The starting design was a 63-residue minibinder that laid two helices against its target, a LexA repressor DNA-binding domain-containing protein from Enterobacteriaceae. All structures and binding changes described here are computational predictions rather than experimental observations.

Target sequence: MVNKELTVRQKEVFDLLVKYQSEHGYPPTISELSRLMGVVSPNAAALQLRALQRKEAITIVPGAHRGIKINSQPPQPVTEGK

Starting binder: SNSEEALIDFIDTVRFALELAKGNPPSEAELLYKAVVKDFEGEVSEEQLEIGRKIYEDWIANQ

Co-folded model of the target and the binder:
């Protein structure tokens, strides 16, 4: 069985992406995401993005400005269990 | 099994963190590794966390 359940931290980051896109109409850059996460390194944001993509919650469009695309399939939300 | 799948997720994430840290000051690898451990503490066993710790320590020793 493929495990697509987000960890607590991954869900927090996913929620930041959804909120930012809801407020602005476009996704954050990686640098903007790192600031929203309160981390000093964009690489810490990249870690979460890779995990979210592996779990199919997002798609990263290589080389695109603001290339984080939130997938329309439901993420596994606050309740763990789907 | 769920345990094996969670371990794979954790190890892939540790290895990716170290890949990102290449060419950066050693503090970057530590920062990223600690972030991964914090993310996975409630998701994998202590024994499984130790596997990631060995990967990290081996990486540090070879820099």
């Amino acid at each position: 069985m493929v495990n697509k359940e987000l960890t607590v931290r991954q869900k927090e980051v996913f929620d930041l992406l959804v909120k930012y896109q809801s407020e602005h109409g476009y996704p954050p850059t990686i640098s903007e995401l790192s600031r929203l996460m309160g981390v000093v390194s964009p690489n810490a944001a990249a870690l979460q993005l890779r995990a979210l993509q592996r779990k199919e919650a997002i798609t990263i469009v290589p080389g695109a400005h603001r290339g984080i695309k939130i997938n329309s399939q439901p993420p596994q939300p606050v309740t763990e269990g789907k | 099994s769920n345990s094996e799948e969670a371990l794979i997720d954790f190890i892939d994430t540790v290895r990716f963190a170290l890949e990102l840290a290449k060419g950066n000051p050693p503090s970057e690898a530590e920062l990223l590794y600690k972030a991964v451990v914090k993310d996975f503490e409630g998701e994998v066993s202590e024994e499984q966390l130790e596997i990631g710790r060995k990967i990290y320590e081996d990486w540090i020793a070879n820099q």

On the binder's first helix, D9 and D12 formed salt bridges with target K55 and R50, respectively, while F16, A17 and L20 gathered around target L47. The second helix added L32 and V36 to that cluster, and its E28 hydrogen-bonded to target S41 and N43. Further along, binder D39, F40 and the loop residue E43 met target T7. Each round was compared with the parent sequence, meaning the best design up to that point.

## Round 1: position 43

The replacement was E to K at position 43, where the glutamate had rested against target T7. The variant was predicted to bind much more weakly, with no reliable bound arrangement, and was dropped. Target R9 lay nearby, so a positive charge here may have been repelled.

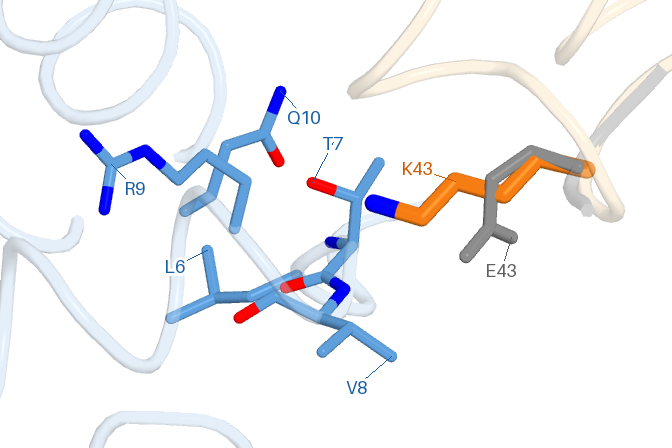
E to K at position 43 is overlaid on the parent's pose near target T7, V8 and R9, with the old side chain gray, the new one orange and target residues blue. Each close-up shows one of several predicted models, with close polar atoms joined by dashes; the text goes by what most predictions agree on, which may be fewer bonds.

## Round 2: positions 12 and 40

This round combined D to N at position 12 with F to N at position 40. The aspartate had paired with target R50, and the phenylalanine had touched target T7. Predicted binding weakened, and the parent sequence stayed.

Neither asparagine kept a consistent contact, and the bridge from binder D9 to target K55 disappeared. New hydrogen bonds to target N43 and Q10 apparently did not compensate. The cost could have come from the lost charge, the lost ring or both.

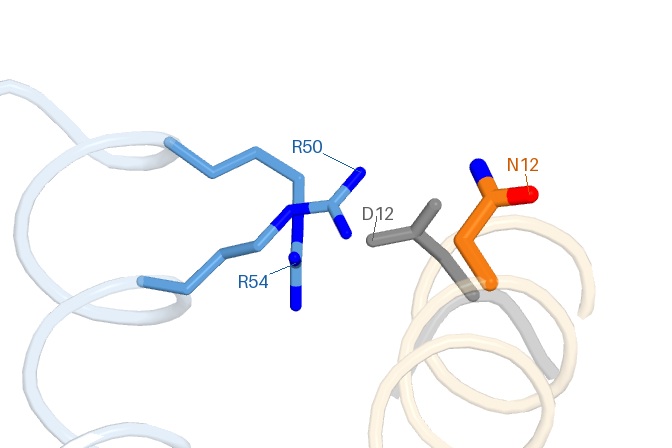
D to N at position 12 is shown with target R50 and R54.

## Round 3: position 32

Next came L to Y at position 32, where the second-helix leucine had nestled against target N43, A44 and L47. This design was predicted to bind more weakly and was set aside.

The tyrosine hydrogen-bonded to target N43 but lost touch with A44 and L47, while binder E28 lost its own bond to N43. The larger ring probably gave up useful nonpolar packing just to exchange one polar partner for another.

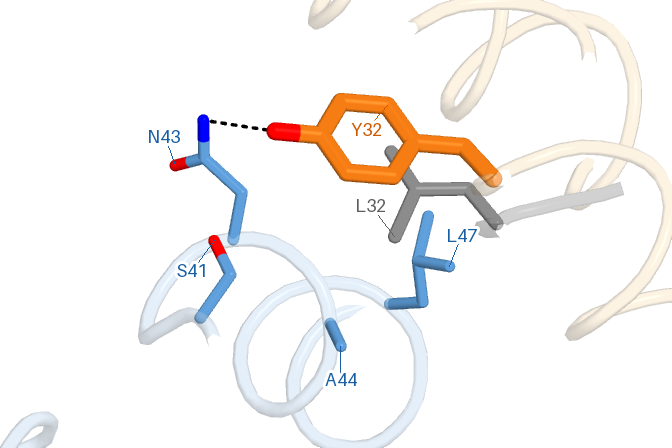
L to Y at position 32 appears beside target S41, N43, A44 and L47.

## Round 4: position 43

The loop glutamate lying against target T7 was changed again, by E to Y at position 43. The model predicted tighter binding, and this variant became the parent sequence.

The tyrosine kept the T7 contact and hydrogen-bonded to the backbone of target V8. Elsewhere, binder D12 and L20 picked up contacts with target R54 and A46, respectively. An uncharged side chain with a broad nonpolar surface likely suited this spot better than glutamate or lysine.

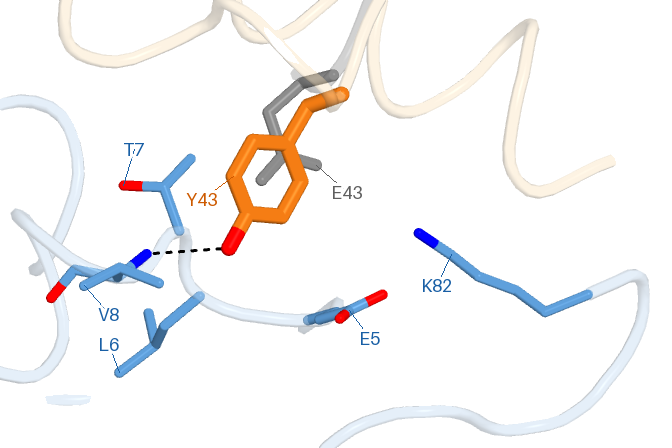
E to Y at position 43 is shown near target L6, T7 and V8.

## Round 5: position 12

The replacement D to K at position 12 reversed the charge of a residue that by now formed salt bridges with target R50 and R54. Much weaker binding was predicted, so the aspartate stayed.

The model could not place the binder with confidence. In this parent sequence, trading those bridges for a positive charge facing the arginines plausibly left the first helix poorly anchored.

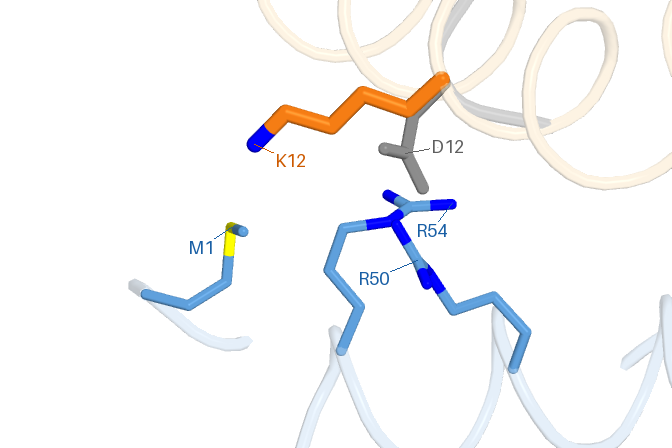
D to K at position 12 is overlaid on the parent's pose beside target R50 and R54.

## Round 6: position 13

One step along the first helix, T to D at position 13 replaced a threonine that had hydrogen-bonded to target R54. The variant was predicted to bind more tightly, and D13 joined Y43 in the parent sequence.

The aspartate formed a salt bridge with R54. That charge pairing probably outweighed the loss of the packing that binder D12 and L20 had gained in round 4.

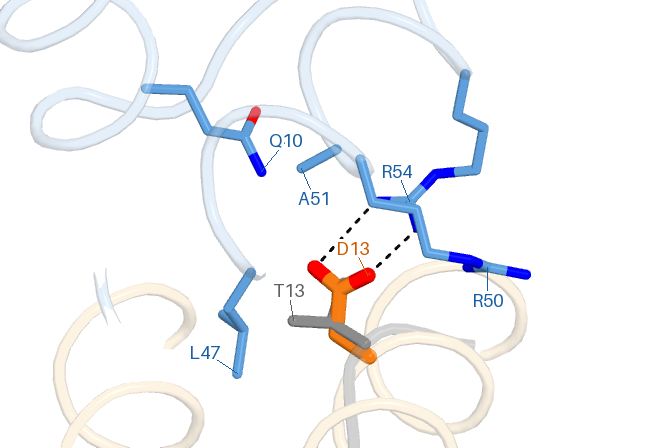
T to D at position 13 is drawn with target Q10, R50, A51 and R54.

## Round 7: position 40

With F to Y at position 40, a hydroxyl was added to the ring that leaned on target T7. Predicted binding was essentially unchanged, and the parent sequence kept its phenylalanine.

The tyrosine preserved the T7 contact and hydrogen-bonded to target Q10 and R54. Polar groups must give up water to make such bonds, which may be why they brought no net benefit.

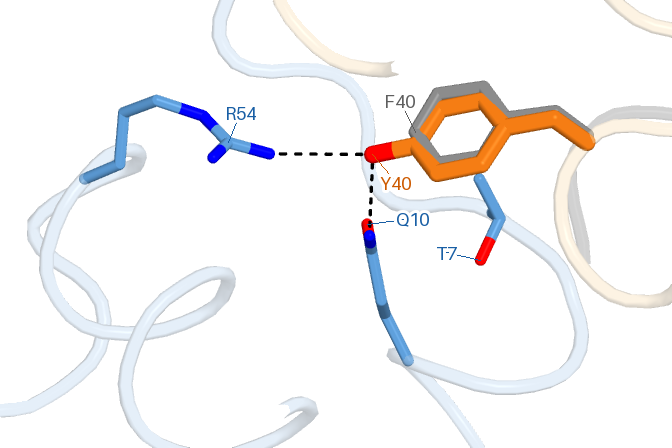
F to Y at position 40 is shown with target T7, Q10 and R54.

## Round 8: positions 13 and 39

Here D to R at position 13 came with D to S at position 39. In the parent sequence, D13 bridged to target R54, while D39 touched target R9 and hydrogen-bonded to target Q48. The resulting binder was predicted to bind far more weakly and was not kept.

No dependable complex emerged. An arginine facing R54 was a likely source of repulsion, although its effect could not be separated from that of the serine.

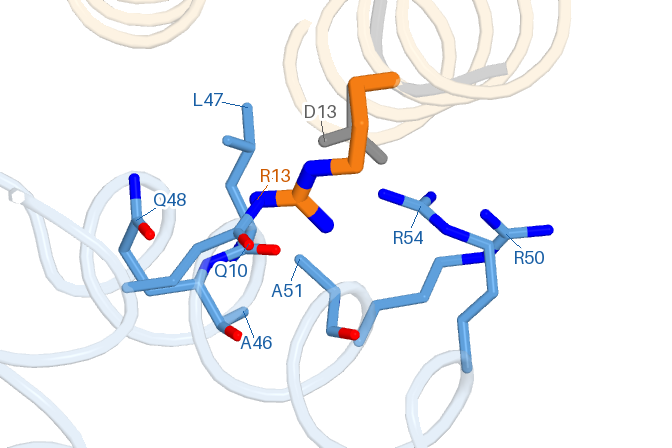
D to R at position 13 is overlaid on the parent's pose near target Q10, R50 and R54.

## Round 9: position 13

The aspartate paired with target R54 was then changed alone, by D to Y at position 13. Computed binding fell sharply, and D13 was retained.

The tyrosine lay against target A51, with no salt bridge. Together with the threonine comparison, this suggested that a compact negative group was worth more here than added bulk.

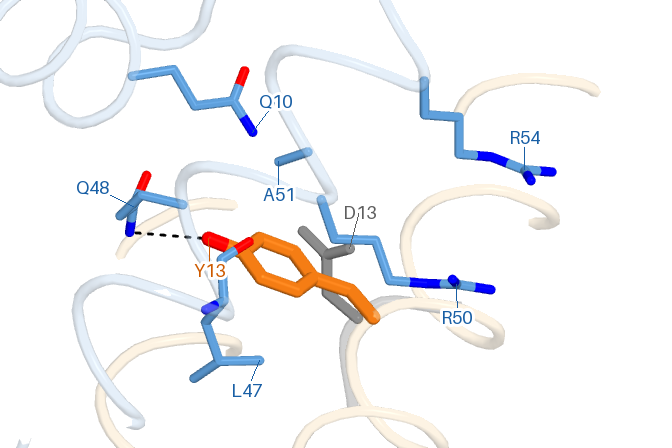
D to Y at position 13 appears among target L47, R50, A51 and R54.

## Round 10: position 28

On the second helix, E to N at position 28 altered the residue that hydrogen-bonded to target S41 and N43. This variant was predicted to bind much more weakly, leaving the parent sequence as it was.

The asparagine found no lasting partner. It can form hydrogen bonds too, but being shorter and neutral, it probably lacked the reach or charge to hold this end of the interface.

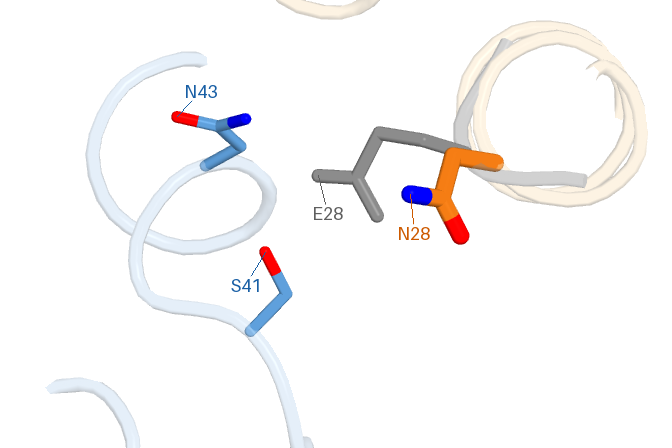
E to N at position 28 is shown with target S41 and N43.

## Round 11: positions 12 and 16

This round paired D to K at position 12 with F to T at position 16. The aspartate had bridged to target R50 and R54, and the phenylalanine had lain across target L47 and R50. Tighter binding was predicted, and both replacements entered the parent sequence.

Binder K12 rested against R54, and T16 still touched L47 and R50. Binder E19 gained a salt bridge to target R50, D13 a hydrogen bond to target Q10, and E5 a contact with target N3, although binder D9 and L32 lost some packing.

The same lysine had fared very poorly in round 5, but its surroundings had changed. D13 now engaged R54, and the smaller T16 may have let E19 reach R50, making an acid at position 12 dispensable. Neither replacement was tested alone in this background, so the gain belonged to the pair.

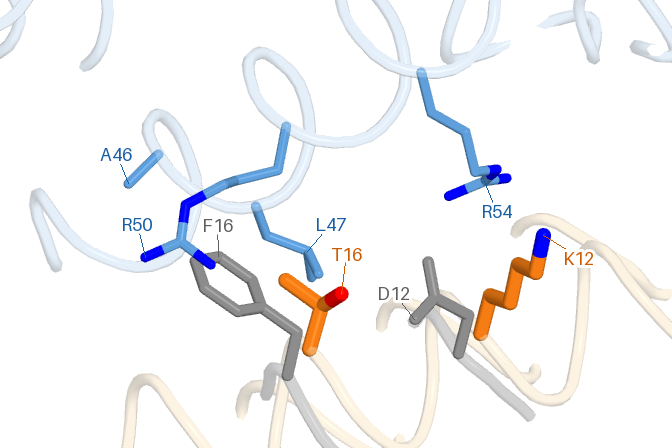
F to T at position 16 and D to K at position 12 are drawn with target A46, L47, R50 and R54.

## Round 12: position 1

At the binder's N-terminus, S to N at position 1 changed a residue with no regular target contact. The prediction showed no appreciable change in binding, and the serine stayed. The asparagine likewise remained clear of the target, which probably explained the indifference.

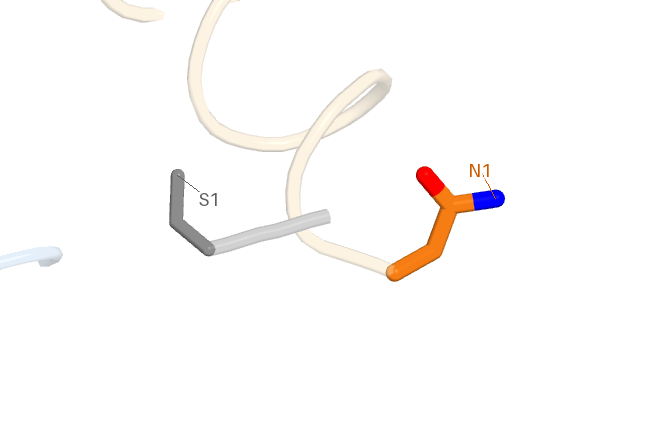
S to N at position 1 is shown with the old binder overlaid on the new pose and no target residue close enough to draw.

## Round 13: positions 39 and 43

The replacements were D to N at position 39 and Y to E at position 43. Binder D39 had hydrogen-bonded to target T7 and touched R9, while Y43 had contacted target T7 and the V8 backbone. The variant was predicted to bind far more weakly and was discarded.

The binder shifted on the target. Its N39 turned to target Q10 and Q48, and its E43 bridged to target K55, which lost its pairing with binder D9. Binder E5 and K12 also lost their contacts. The new interactions seemed to come at the first helix's expense, though neither replacement could be blamed alone.

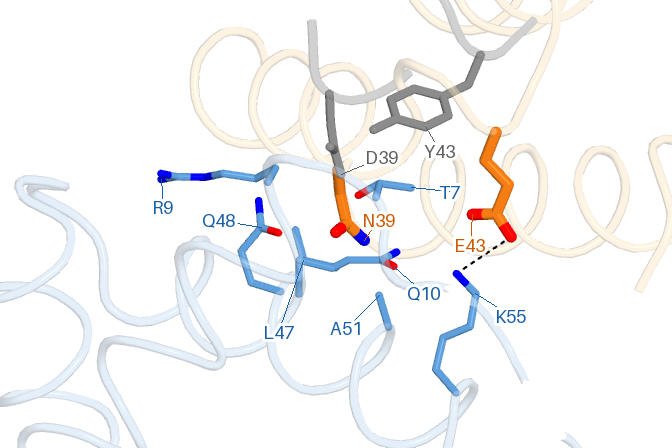
D to N at position 39 and Y to E at position 43 appear with target T7, R9, Q10, Q48 and K55.

## Round 14: position 40

The ring next to target T7 was exchanged for an acid, by F to E at position 40. Modelled binding became much weaker, and the phenylalanine remained.

There was no trustworthy pose from which to read contacts. Since tyrosine had been tolerated and asparagine had been part of a losing pair, the position appeared to favor an aromatic surface over a smaller polar group.

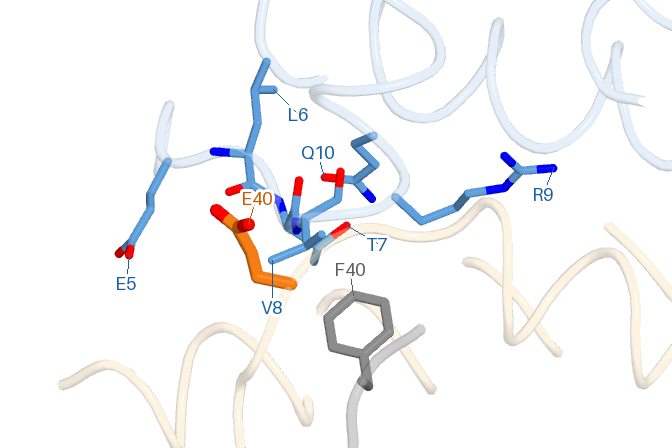
F to E at position 40 is overlaid on the parent's pose near target T7, R9 and Q10.

## Round 15: position 43

The replacement Y to L at position 43 removed the tyrosine that touched target T7 and bonded to the V8 backbone. The variant was predicted to bind about as tightly as the parent sequence, which kept Y43.

Leucine held the T7 contact without the V8 bond. Meanwhile, binder D39 gained a hydrogen bond to the backbone of target R9, and binder L32 regained target L47. Uncharged packing therefore seemed more important here than the tyrosine's hydrogen bond.

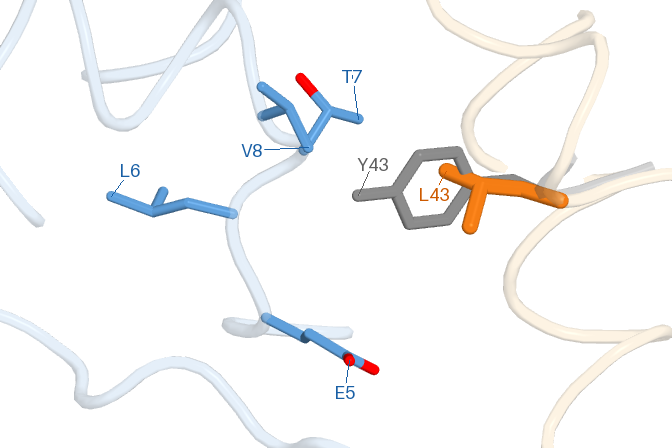
Y to L at position 43 is shown beside target L6, T7 and V8.

## Round 16: positions 9 and 13

This round joined D to K at position 9 with D to E at position 13. Binder D9 had bridged to target R54 and K55 and hydrogen-bonded to target N3, while D13 had engaged target R54 and Q10. Far weaker binding was predicted, and neither replacement was kept.

The model did not settle on a convincing complex. Charge reversal beside R54 and K55 was the likelier cause, but the longer glutamate may also have fitted poorly.

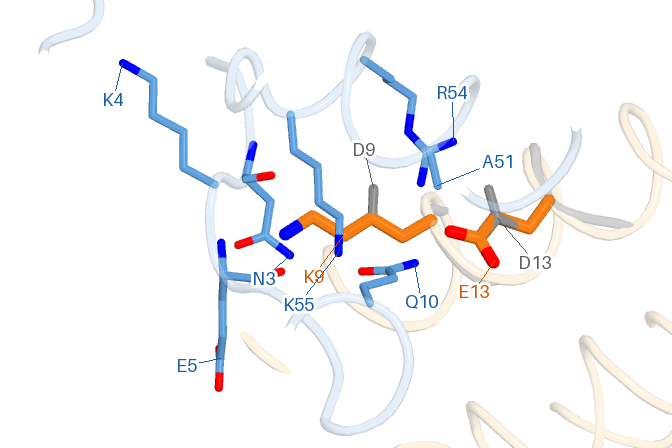
D to E at position 13 and D to K at position 9 are overlaid on the parent's pose near target N3, Q10, R54 and K55.

## The best design and what the predictions favored

The best design came from round 11 and was predicted to bind much more tightly than the start, with a confidently modelled interface. It carried D to K at position 12, T to D at position 13, F to T at position 16 and E to Y at position 43.

Final binder: SNSEEALIDFIKDVRTALELAKGNPPSEAELLYKAVVKDFEGYVSEEQLEIGRKIYEDWIANQ

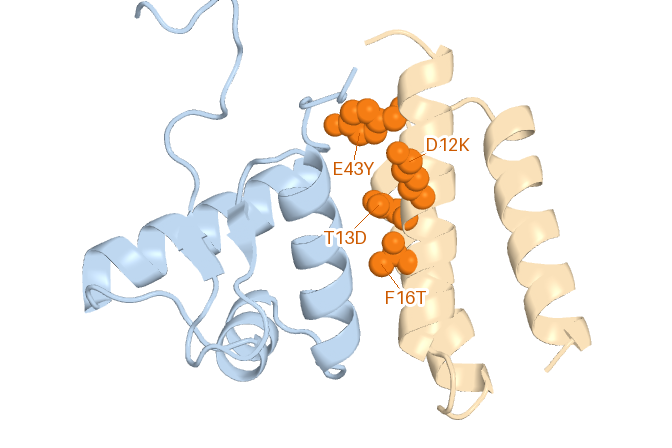
The whole final complex is shown with the target pale blue, the binder pale orange and the side chains that differ from the start as orange spheres.

The predictions favored acidic side chains facing target R50, R54 and K55, supplied in the end by binder D9, D13 and E19. Beside them, binder T16, A17, L20 and V36 covered target L47. Near target N43, leucine was preferred to tyrosine at binder position 32, and glutamate to asparagine at 28. Around target T7, the favored combination was aspartate at binder position 39, an aromatic ring at 40, and tyrosine or leucine at 43.

The predictions argued against charge at binder position 43, an acid at 40 and tyrosine at 13. Positive residues at 9 or 13 and neutral ones at 39 also looked unfavorable, though they were tested only in paired replacements. Lysine at 12 was accepted only alongside D13 and T16, where other binder acids paired with the target's arginines.